Client: Which surface does this minibinder cover? The target is a PsbP C-terminal domain-containing protein from a Saprospirales bacterium.

Target: MSFEAIKPVAILFSALIFMSAHSSAFHSDNWVRVVESEGNFSIKVPGDWRKSERKVADPVFGDILLHQYVLLDTFSSSEPMVYTLLYTDYPSDLVHQDSIDLMEEFFLATAESAEYSVAGKLIYSDELHNMKCPGYTWRIHYNQGEAVIRSRAYLCCSRLYIISVAGPSGQTPNERIFPFFDSFRLITPCIS

Starting binder: MDDLFDEFDENEDDYLEYLDENSEEYVEEIGVDDPVYGSHAFYLYREQLAPVLALSRIINKRRK

Structure prediction before any mutation:
Amino acid sequence: MSFEAIKPVAILFSALIFMSAHSSAFHSDNWVRVVESEGNFSIKVPGDWRKSERKVADPVFGDILLHQYVLLDTFSSSEPMVYTLLYTDYPSDLVHQDSIDLMEEFFLATAESAEYSVAGKLIYSDELHNMKCPGYTWRIHYNQGEAVIRSRAYLCCSRLYIISVAGPSGQTPNERIFPFFDSFRLITPCIS
Amino acid sequence: MDDLFDEFDENEDDYLEYLDENSEEYVEEIGVDDPVYGSHAFYLYREQLAPVLALSRIINKRRK
């Protein structure tokens, strides 16, 4: 299925005074690389993130602080999508990327718990090797197959990152979703 | 100490209710009025929170 995305109106208003005089009209998406120093990451997003923090109760770790970012992508009215990133820190003596057995067990359980949480169907899952941190990817269809979540998780040192996009099923991820996922970078690699 | 962690595992209704309440709060916090975007945000949050809680269970089991 092909997505006919309409570029956001006038996002590159840099043509206010100067560009109109000398250049062909350019229409670009408003993708920008956002640098989040406290989260030690940067990522390209097609609009303005909204940042929030939430505490959740956890029987083992007590209160866990979730750092969350969300973007409602309105580029195509027929393909409404939500982009998110979550990160949280664990105690380094309990959770660390060097604990190979823990990472394997965690990532295998991740897809199952995610599937259960949305009463969905896990379509795909696999390890990721595109970063120095251990990573995992999965895809879940939910809402009777009408919607899909695509996710990537990475454990970098003792910080868990989960990056996800939800949208209608049948969309192709090549133009917006994979570029979003593939743009995730750490600012400073962790020392192990 | 399975007792602290297993409360969610042994009572599926409490676990699912916890996820529901947290996800509703999240969607309200980010101020999404559109039902389609709201639904996506609701399920995204659930789908991200569940792995966070799952790691806690794995650590608890491995520490015994």

Consultant: It covers a largely hydrophobic sheet, the neighbouring helical face from Asp101 to Val118, and nearby loops. The binder's third helix lies between sheet and helix, while its second reaches the target's Arg54 and Tyr116. All structures and binding outcomes here are computed, with no measurements behind them.

Client: Would the E12L/Y43M variant outcompete the starting design?

Consultant: No, it is predicted to lose. Leu12 gives up the glutamate's hydrogen bond to the target's Tyr116, although binder Asp13 picks one up. Met43 keeps the tyrosine's contacts with target Val118 and Tyr142, so the rearrangement around Tyr116 is the likelier cost.

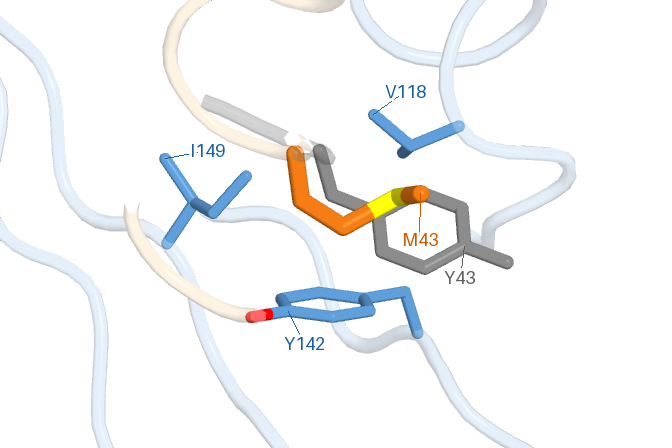
Y43M beside target Val118, Tyr142 and Ile149, with the old side chain gray, the new one orange and target residues blue. Here and below, any dashes link polar atoms that lie close in one sampled model; the text counts only contacts that most of the models share.

Client: Does E12G/L16V/E25R/Y37E hold onto the target as well as before?

Consultant: No, its modelled hold is far weaker, and the binder shifts. Gly12 and Val16 let go of the target's Tyr116, and Arg25 pairs with target Asp58 in place of Arg54. Glu37 leaves the tyrosine's patch around target Leu72 and Pro80, possibly repelled by Asp73 there.

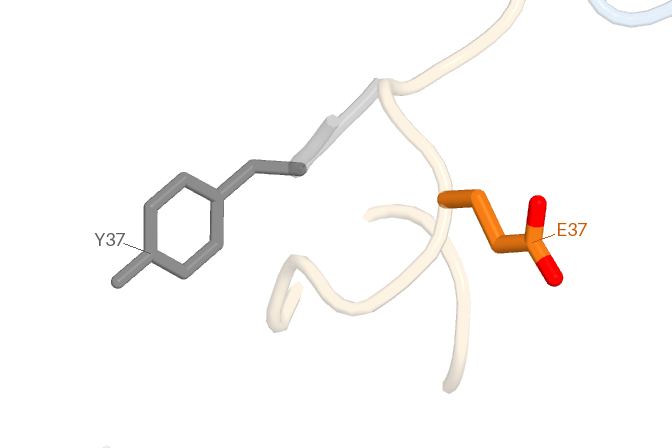
Y37E, with the old binder laid onto the new pose and no target residue near enough to draw.

Client: Is E25Q/E29F/A50Q/I58Q predicted to be the better binder?

Consultant: No, it is predicted to be much worse. Binder positions 25 and 29 lose their salt bridges to the target's Arg54. Gln50 adds hydrogen bonding to target Ser113, and Gln58 to the backbone at Glu105 and Phe106, but this apparently cannot repay the losses.

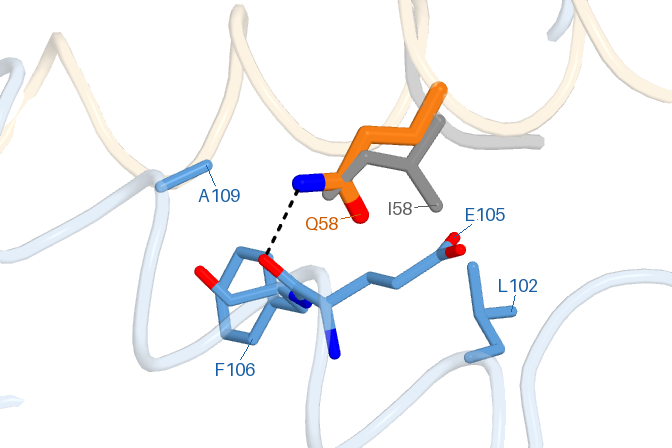
I58Q with target Leu102, Glu105, Phe106 and Ala109.

Client: Would I30Y/A50F/R57Q/I59W outcompete the current lead?

Consultant: No, it is expected to lose badly, and it has no reliable placement. Binder Ile30 normally rests on target Val70, Ala50 on Ser113, and Ile59 among Phe61, Leu94, Val95 and Leu102, while Arg57 has no lasting partner. Aromatic rings may overcrowd those fitted sites.

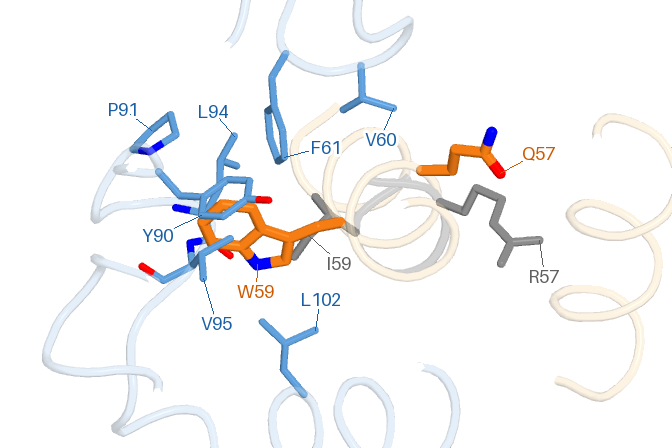
I59W/R57Q laid onto the earlier pose, near target Phe61, Leu94, Val95 and Leu102.

Client: Does Y26S/R46Q keep its grip?

Consultant: No, the predicted grip is far weaker, and its position is uncertain. In the current lead, Tyr26 covers the target's Arg54 and Gln68, and Arg46 hydrogen-bonds to the backbone of target Ser117. Shorter side chains may reach neither site.

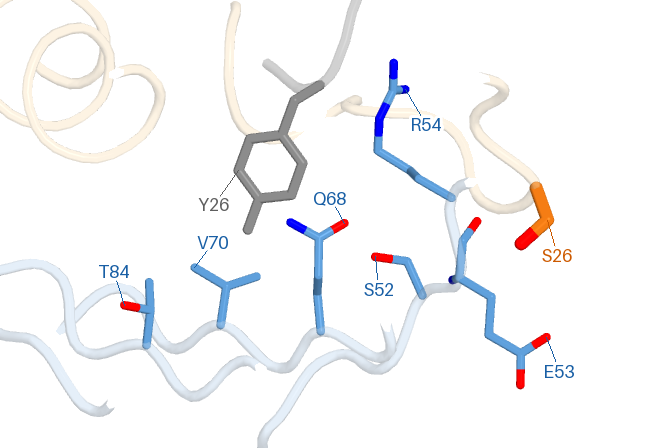
Y26S laid onto the earlier pose, near target Arg54, Gln68 and Val70.

Client: Is E25Y/R46L/E47L/Q48S predicted to bind better?

Consultant: No, far worse, with no dependable pose. Besides the links to target Arg54 and Ser117, it removes the groups through which binder Glu47 bonds to Trp138 and Ser151, and Gln48 to Thr84 and Ser164. Those polar target residues may be left unsatisfied.

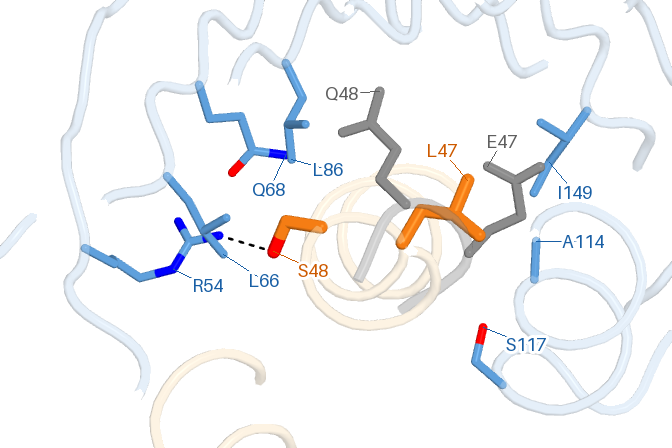
E47L/Q48S with target Gln68, Leu86, Ala114, Ser117 and Ile149.

Client: Would E29T/R63V beat the current lead?

Consultant: Plausibly not; they look evenly matched in the prediction. Thr29 gives up the salt bridge to the target's Arg54, and Val63 only grazes target Leu94. Binder Glu25 remains, which may be enough for that arginine.

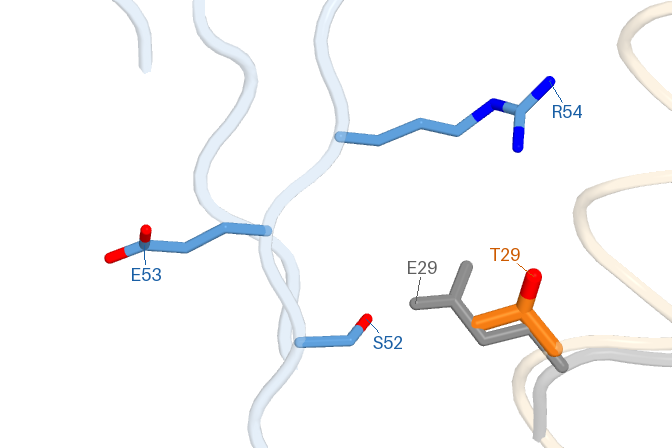
E29T beside target Ser52, Glu53 and Arg54.

Client: Does F8L/Y37R hold on as well?

Consultant: Yes, about as well in the model. Binder position 8 has no stable contact either way. Arg37 loses the target's Met81 and Val82 but keeps the backbone hydrogen bond to Asp73, and lies along Leu72, Thr74 and Pro80. A long basic side chain seems able to replace the ring.

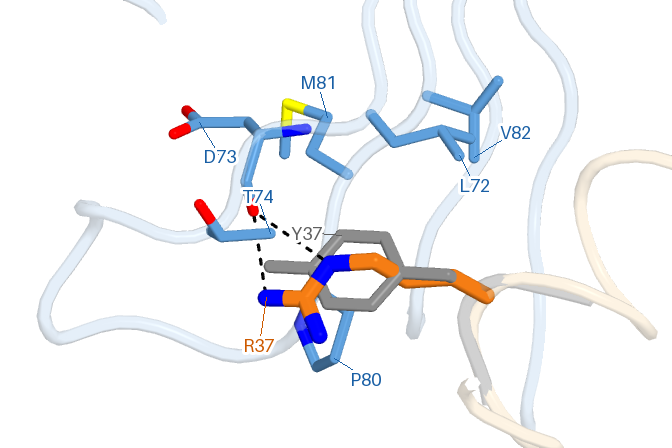
Y37R with target Leu72, Asp73, Thr74 and Pro80.

Client: Is E12D/Y37K/Y43P/Y45R predicted to be the stronger binder?

Consultant: No, it is predicted to be far weaker, without a trustworthy placement. The original residues meet the target's Tyr116, Asp73, Tyr142 and Arg54, respectively. Pro43 is a natural suspect, since proline can disrupt the main binding helix, but its effect is not isolated.

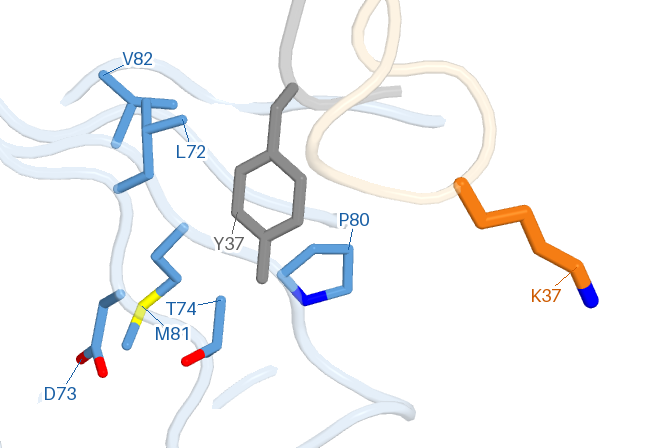
Y37K laid onto the earlier pose, near target Leu72, Asp73, Thr74 and Pro80.

Client: Would H40L/V52I outcompete the current lead?

Consultant: Yes, it is predicted to win, and it becomes the current lead. Leu40 gives up the histidine's hydrogen bonds but nestles against the target's Pro80, Val82, Ala166 and Gly167. Ile52 meets target Leu86 and Ile162, whereas valine met Ile64, Leu66 and Tyr90. Better filling of nonpolar sites may explain the gain, though neither replacement can claim it alone.

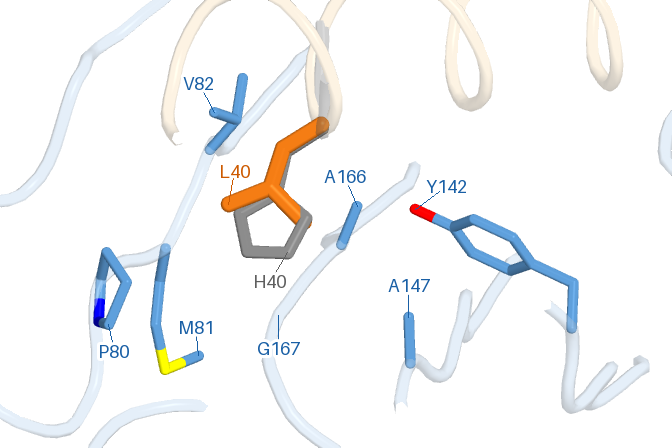
H40L with target Pro80, Val82, Tyr142, Ala166 and Gly167.

Client: Does L49V/L55Q hold on as well as that lead?

Consultant: No, it is modelled to hold less well. Binder position 49 moves from target Val56 to Leu66. Gln55 bonds to the backbone of target Phe106 but loses Val95, and an amide probably suits this oily pocket less than leucine does.

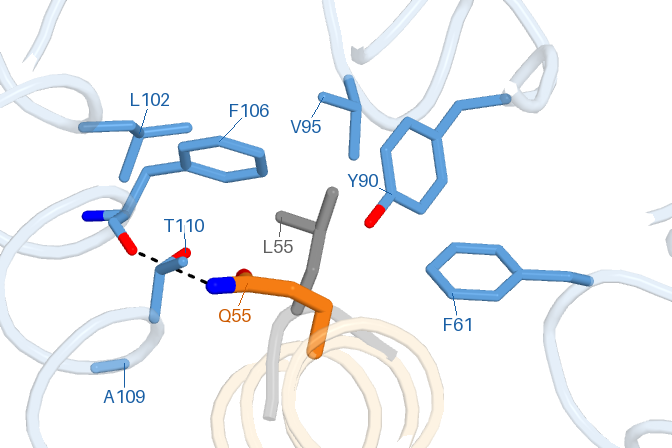
L55Q with target Phe61, Tyr90, Val95 and Phe106.

Client: Is D9F/A41L/L55M/K64Q predicted to be the better binder?

Consultant: Yes, predicted better, so it takes over as the current lead. Met55 keeps the target's Tyr90, Val95 and Phe106 and also reaches Leu102. Phe9 gains contact with target Pro59, joined by binder Phe8. Leu41 only brushes the sheet, and Gln64 stays clear. The added hydrophobic contact plausibly helps, but the credit cannot be divided.

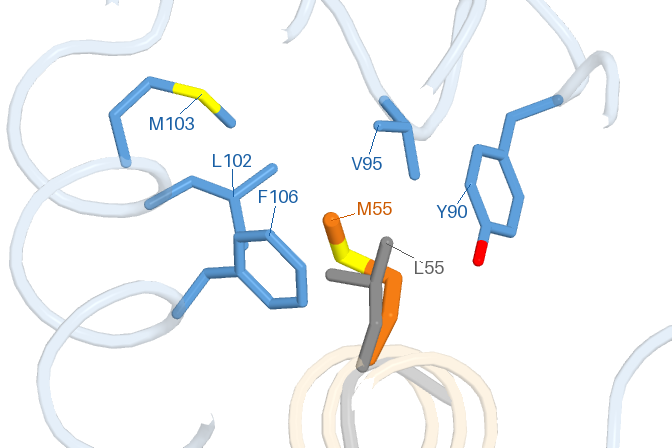
L55M with target Tyr90, Val95, Leu102 and Phe106.

Client: Would Y43N/E47M outcompete this lead?

Consultant: Plausibly not; the predictions put them level. Asn43 keeps the target's Tyr142 but loses Val118. Met47 drops the hydrogen bonds to target Trp138 and Ser151 yet still lies against Ala114, Trp138 and Ile149, so filling this space may count as much as bonding in it.

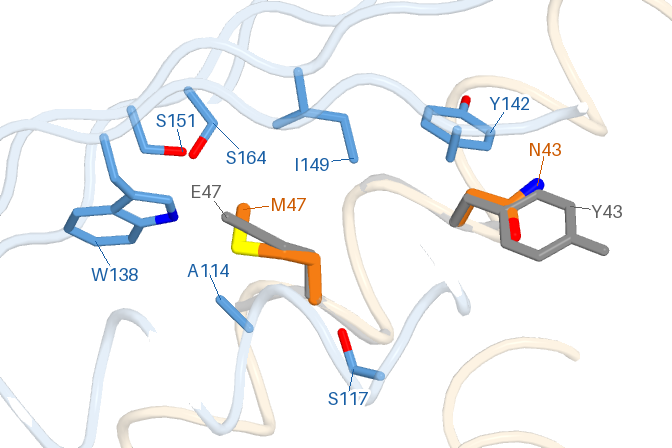
E47M/Y43N with target Ala114, Trp138, Tyr142, Ile149 and Ser151.

Client: Does F8I/Y45R/P51V/R62L hold the target as firmly?

Consultant: Yes, about as firmly in the prediction. Ile8 adds the target's Val60, and Val51 adds Trp138. Arg45 still bonds to target Gln68 but brings positive charge near Arg54, while Leu62 loses the salt bridge to target Glu105. Gains and losses may cancel.

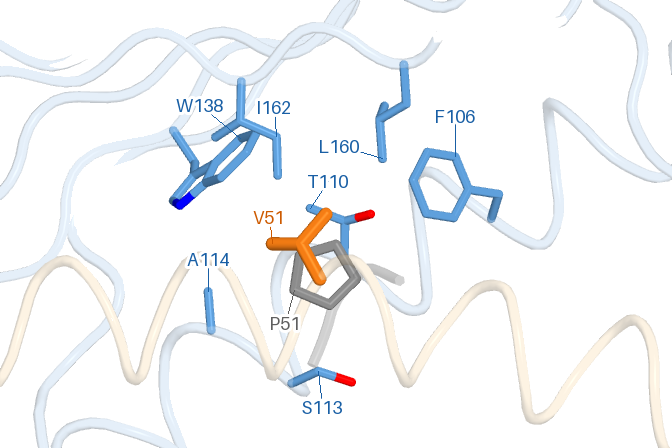
P51V with target Phe106, Thr110, Trp138 and Ile162.

Client: Is Y45Q/A50L/P51Y/N60Y predicted to bind more strongly?

Consultant: No, more weakly. Gln45 keeps its bond to the target's Gln68 but loses Leu66, Leu50 moves from target Ser113 to Ser117, and Tyr60 hardly reaches target Val60. Tyr51 gains a hydrogen bond to target Trp138, but bulk at binder positions 50 and 51 may spoil the helix's fit.

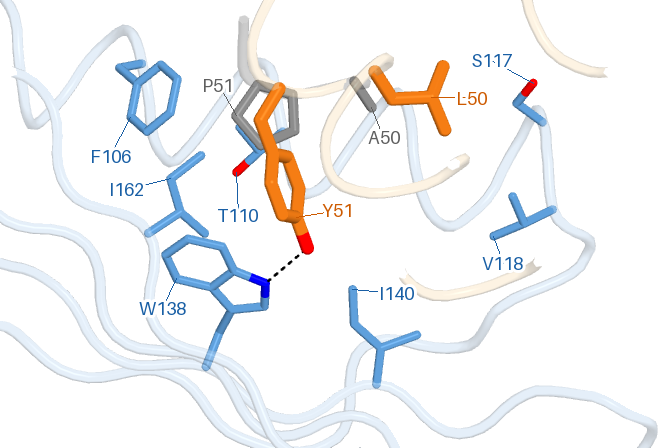
P51Y/A50L with target Phe106, Thr110, Ser117 and Trp138.

Client: Would Y43N/P51V win against the current lead?

Consultant: Plausibly not; they are computed to be about even. Asn43 touches the target's Val118 and Tyr142, as tyrosine does, suggesting the ring is dispensable. Val51 again adds target Trp138, while binder Leu44, Glu47 and Gln48 lose a little contact with the sheet.

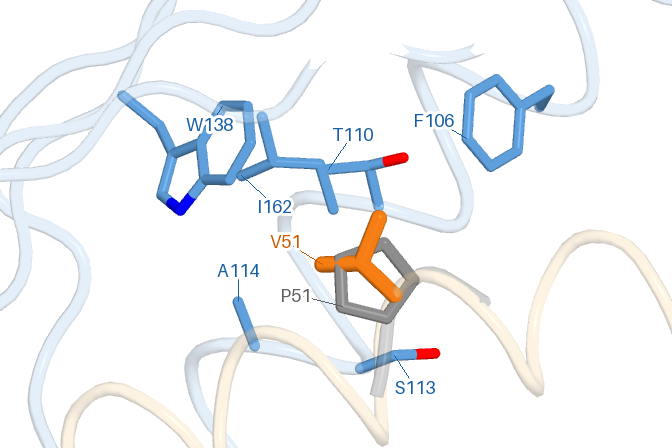
P51V among target Phe106, Thr110, Trp138 and Ile162.

Client: Does S39Y/R46M hold on as well as before?

Consultant: No, its predicted hold is far poorer. Tyr39 settles against the target's Val118 and Tyr142, where serine only skimmed Tyr142. Met46 still touches target Ser117 but cannot make the arginine's hydrogen bond to its backbone. Every variant lacking Arg46 fares badly, which points to that bond, although each carries other replacements.

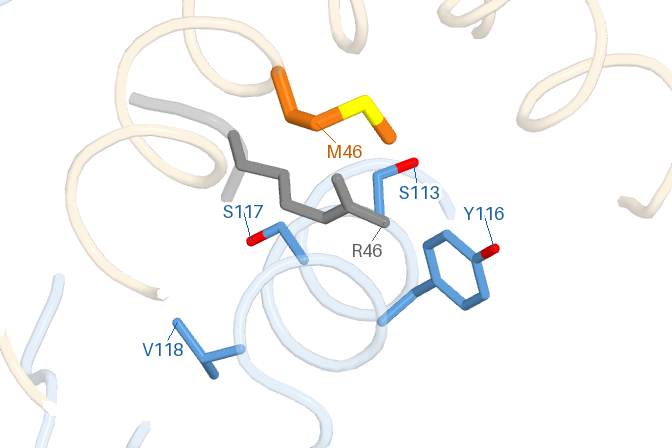
R46M with target Ser113, Tyr116, Ser117 and Val118.

Client: Is Y37K/P51V predicted to be the better binder?

Consultant: No, predicted comparable. Lys37 keeps the backbone bond to the target's Asp73 and the contact with Pro80, losing Leu72 and Thr74, while Val51 adds target Trp138. As Y37K is tolerated here and Y45R in another variant, Y43P looks more suspect in the earlier variant that combined them.

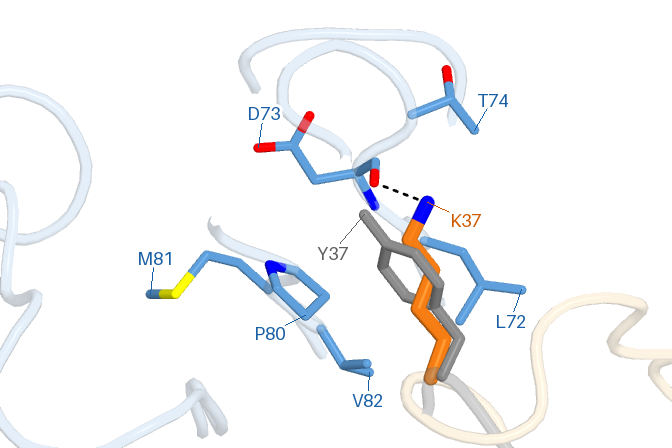
Y37K beside target Leu72, Asp73, Thr74 and Pro80.

Client: Which design comes out best overall?

Consultant: The one carrying D9F/H40L/A41L/V52I/L55M/K64Q. It is predicted to bind better than the start, and its interface is modelled with confidence.

Final binder: MDDLFDEFFENEDDYLEYLDENSEEYVEEIGVDDPVYGSLLFYLYREQLAPILAMSRIINKRRQ

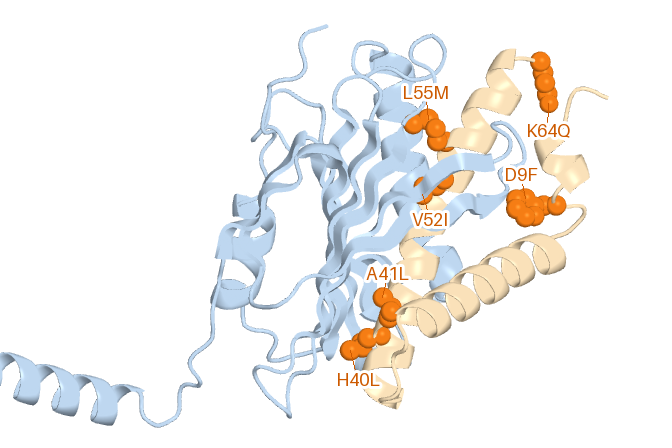
The final complex, with the target pale blue, the binder pale orange and the side chains that differ from the start as orange spheres.

Client: What does this target want from a binder?

Consultant: The predictions favor a long, unbroken helix with fitted hydrophobic side chains. Binder Leu40 and Leu44 cover the sheet around target Val82 and Ala166, and Ile52 meets Leu66 and Leu86. Binder Met55, Ile58 and Ile59 fill the region around target Val95, Leu102 and Phe106, and Phe9 reaches Pro59. Most evidence comes from combined replacements, so individual preferences are inferences.

Among polar residues, they favor keeping binder Arg46 for the backbone of target Ser117, Gln48 for Thr84 and Ser164, Glu25 beside Tyr26 for Arg54, and Glu12 for Tyr116. There is more freedom elsewhere: the binder tolerates threonine at 29, arginine or lysine at 37, asparagine at 43, methionine at 47 and valine at 51.

They argue against enlarging binder Ala50, putting glutamine at 55 or 58, an acid at 37, a large ring at 30, 51 or 59, or proline at 43. A new hydrogen bond is not expected to make up for a poorer fit.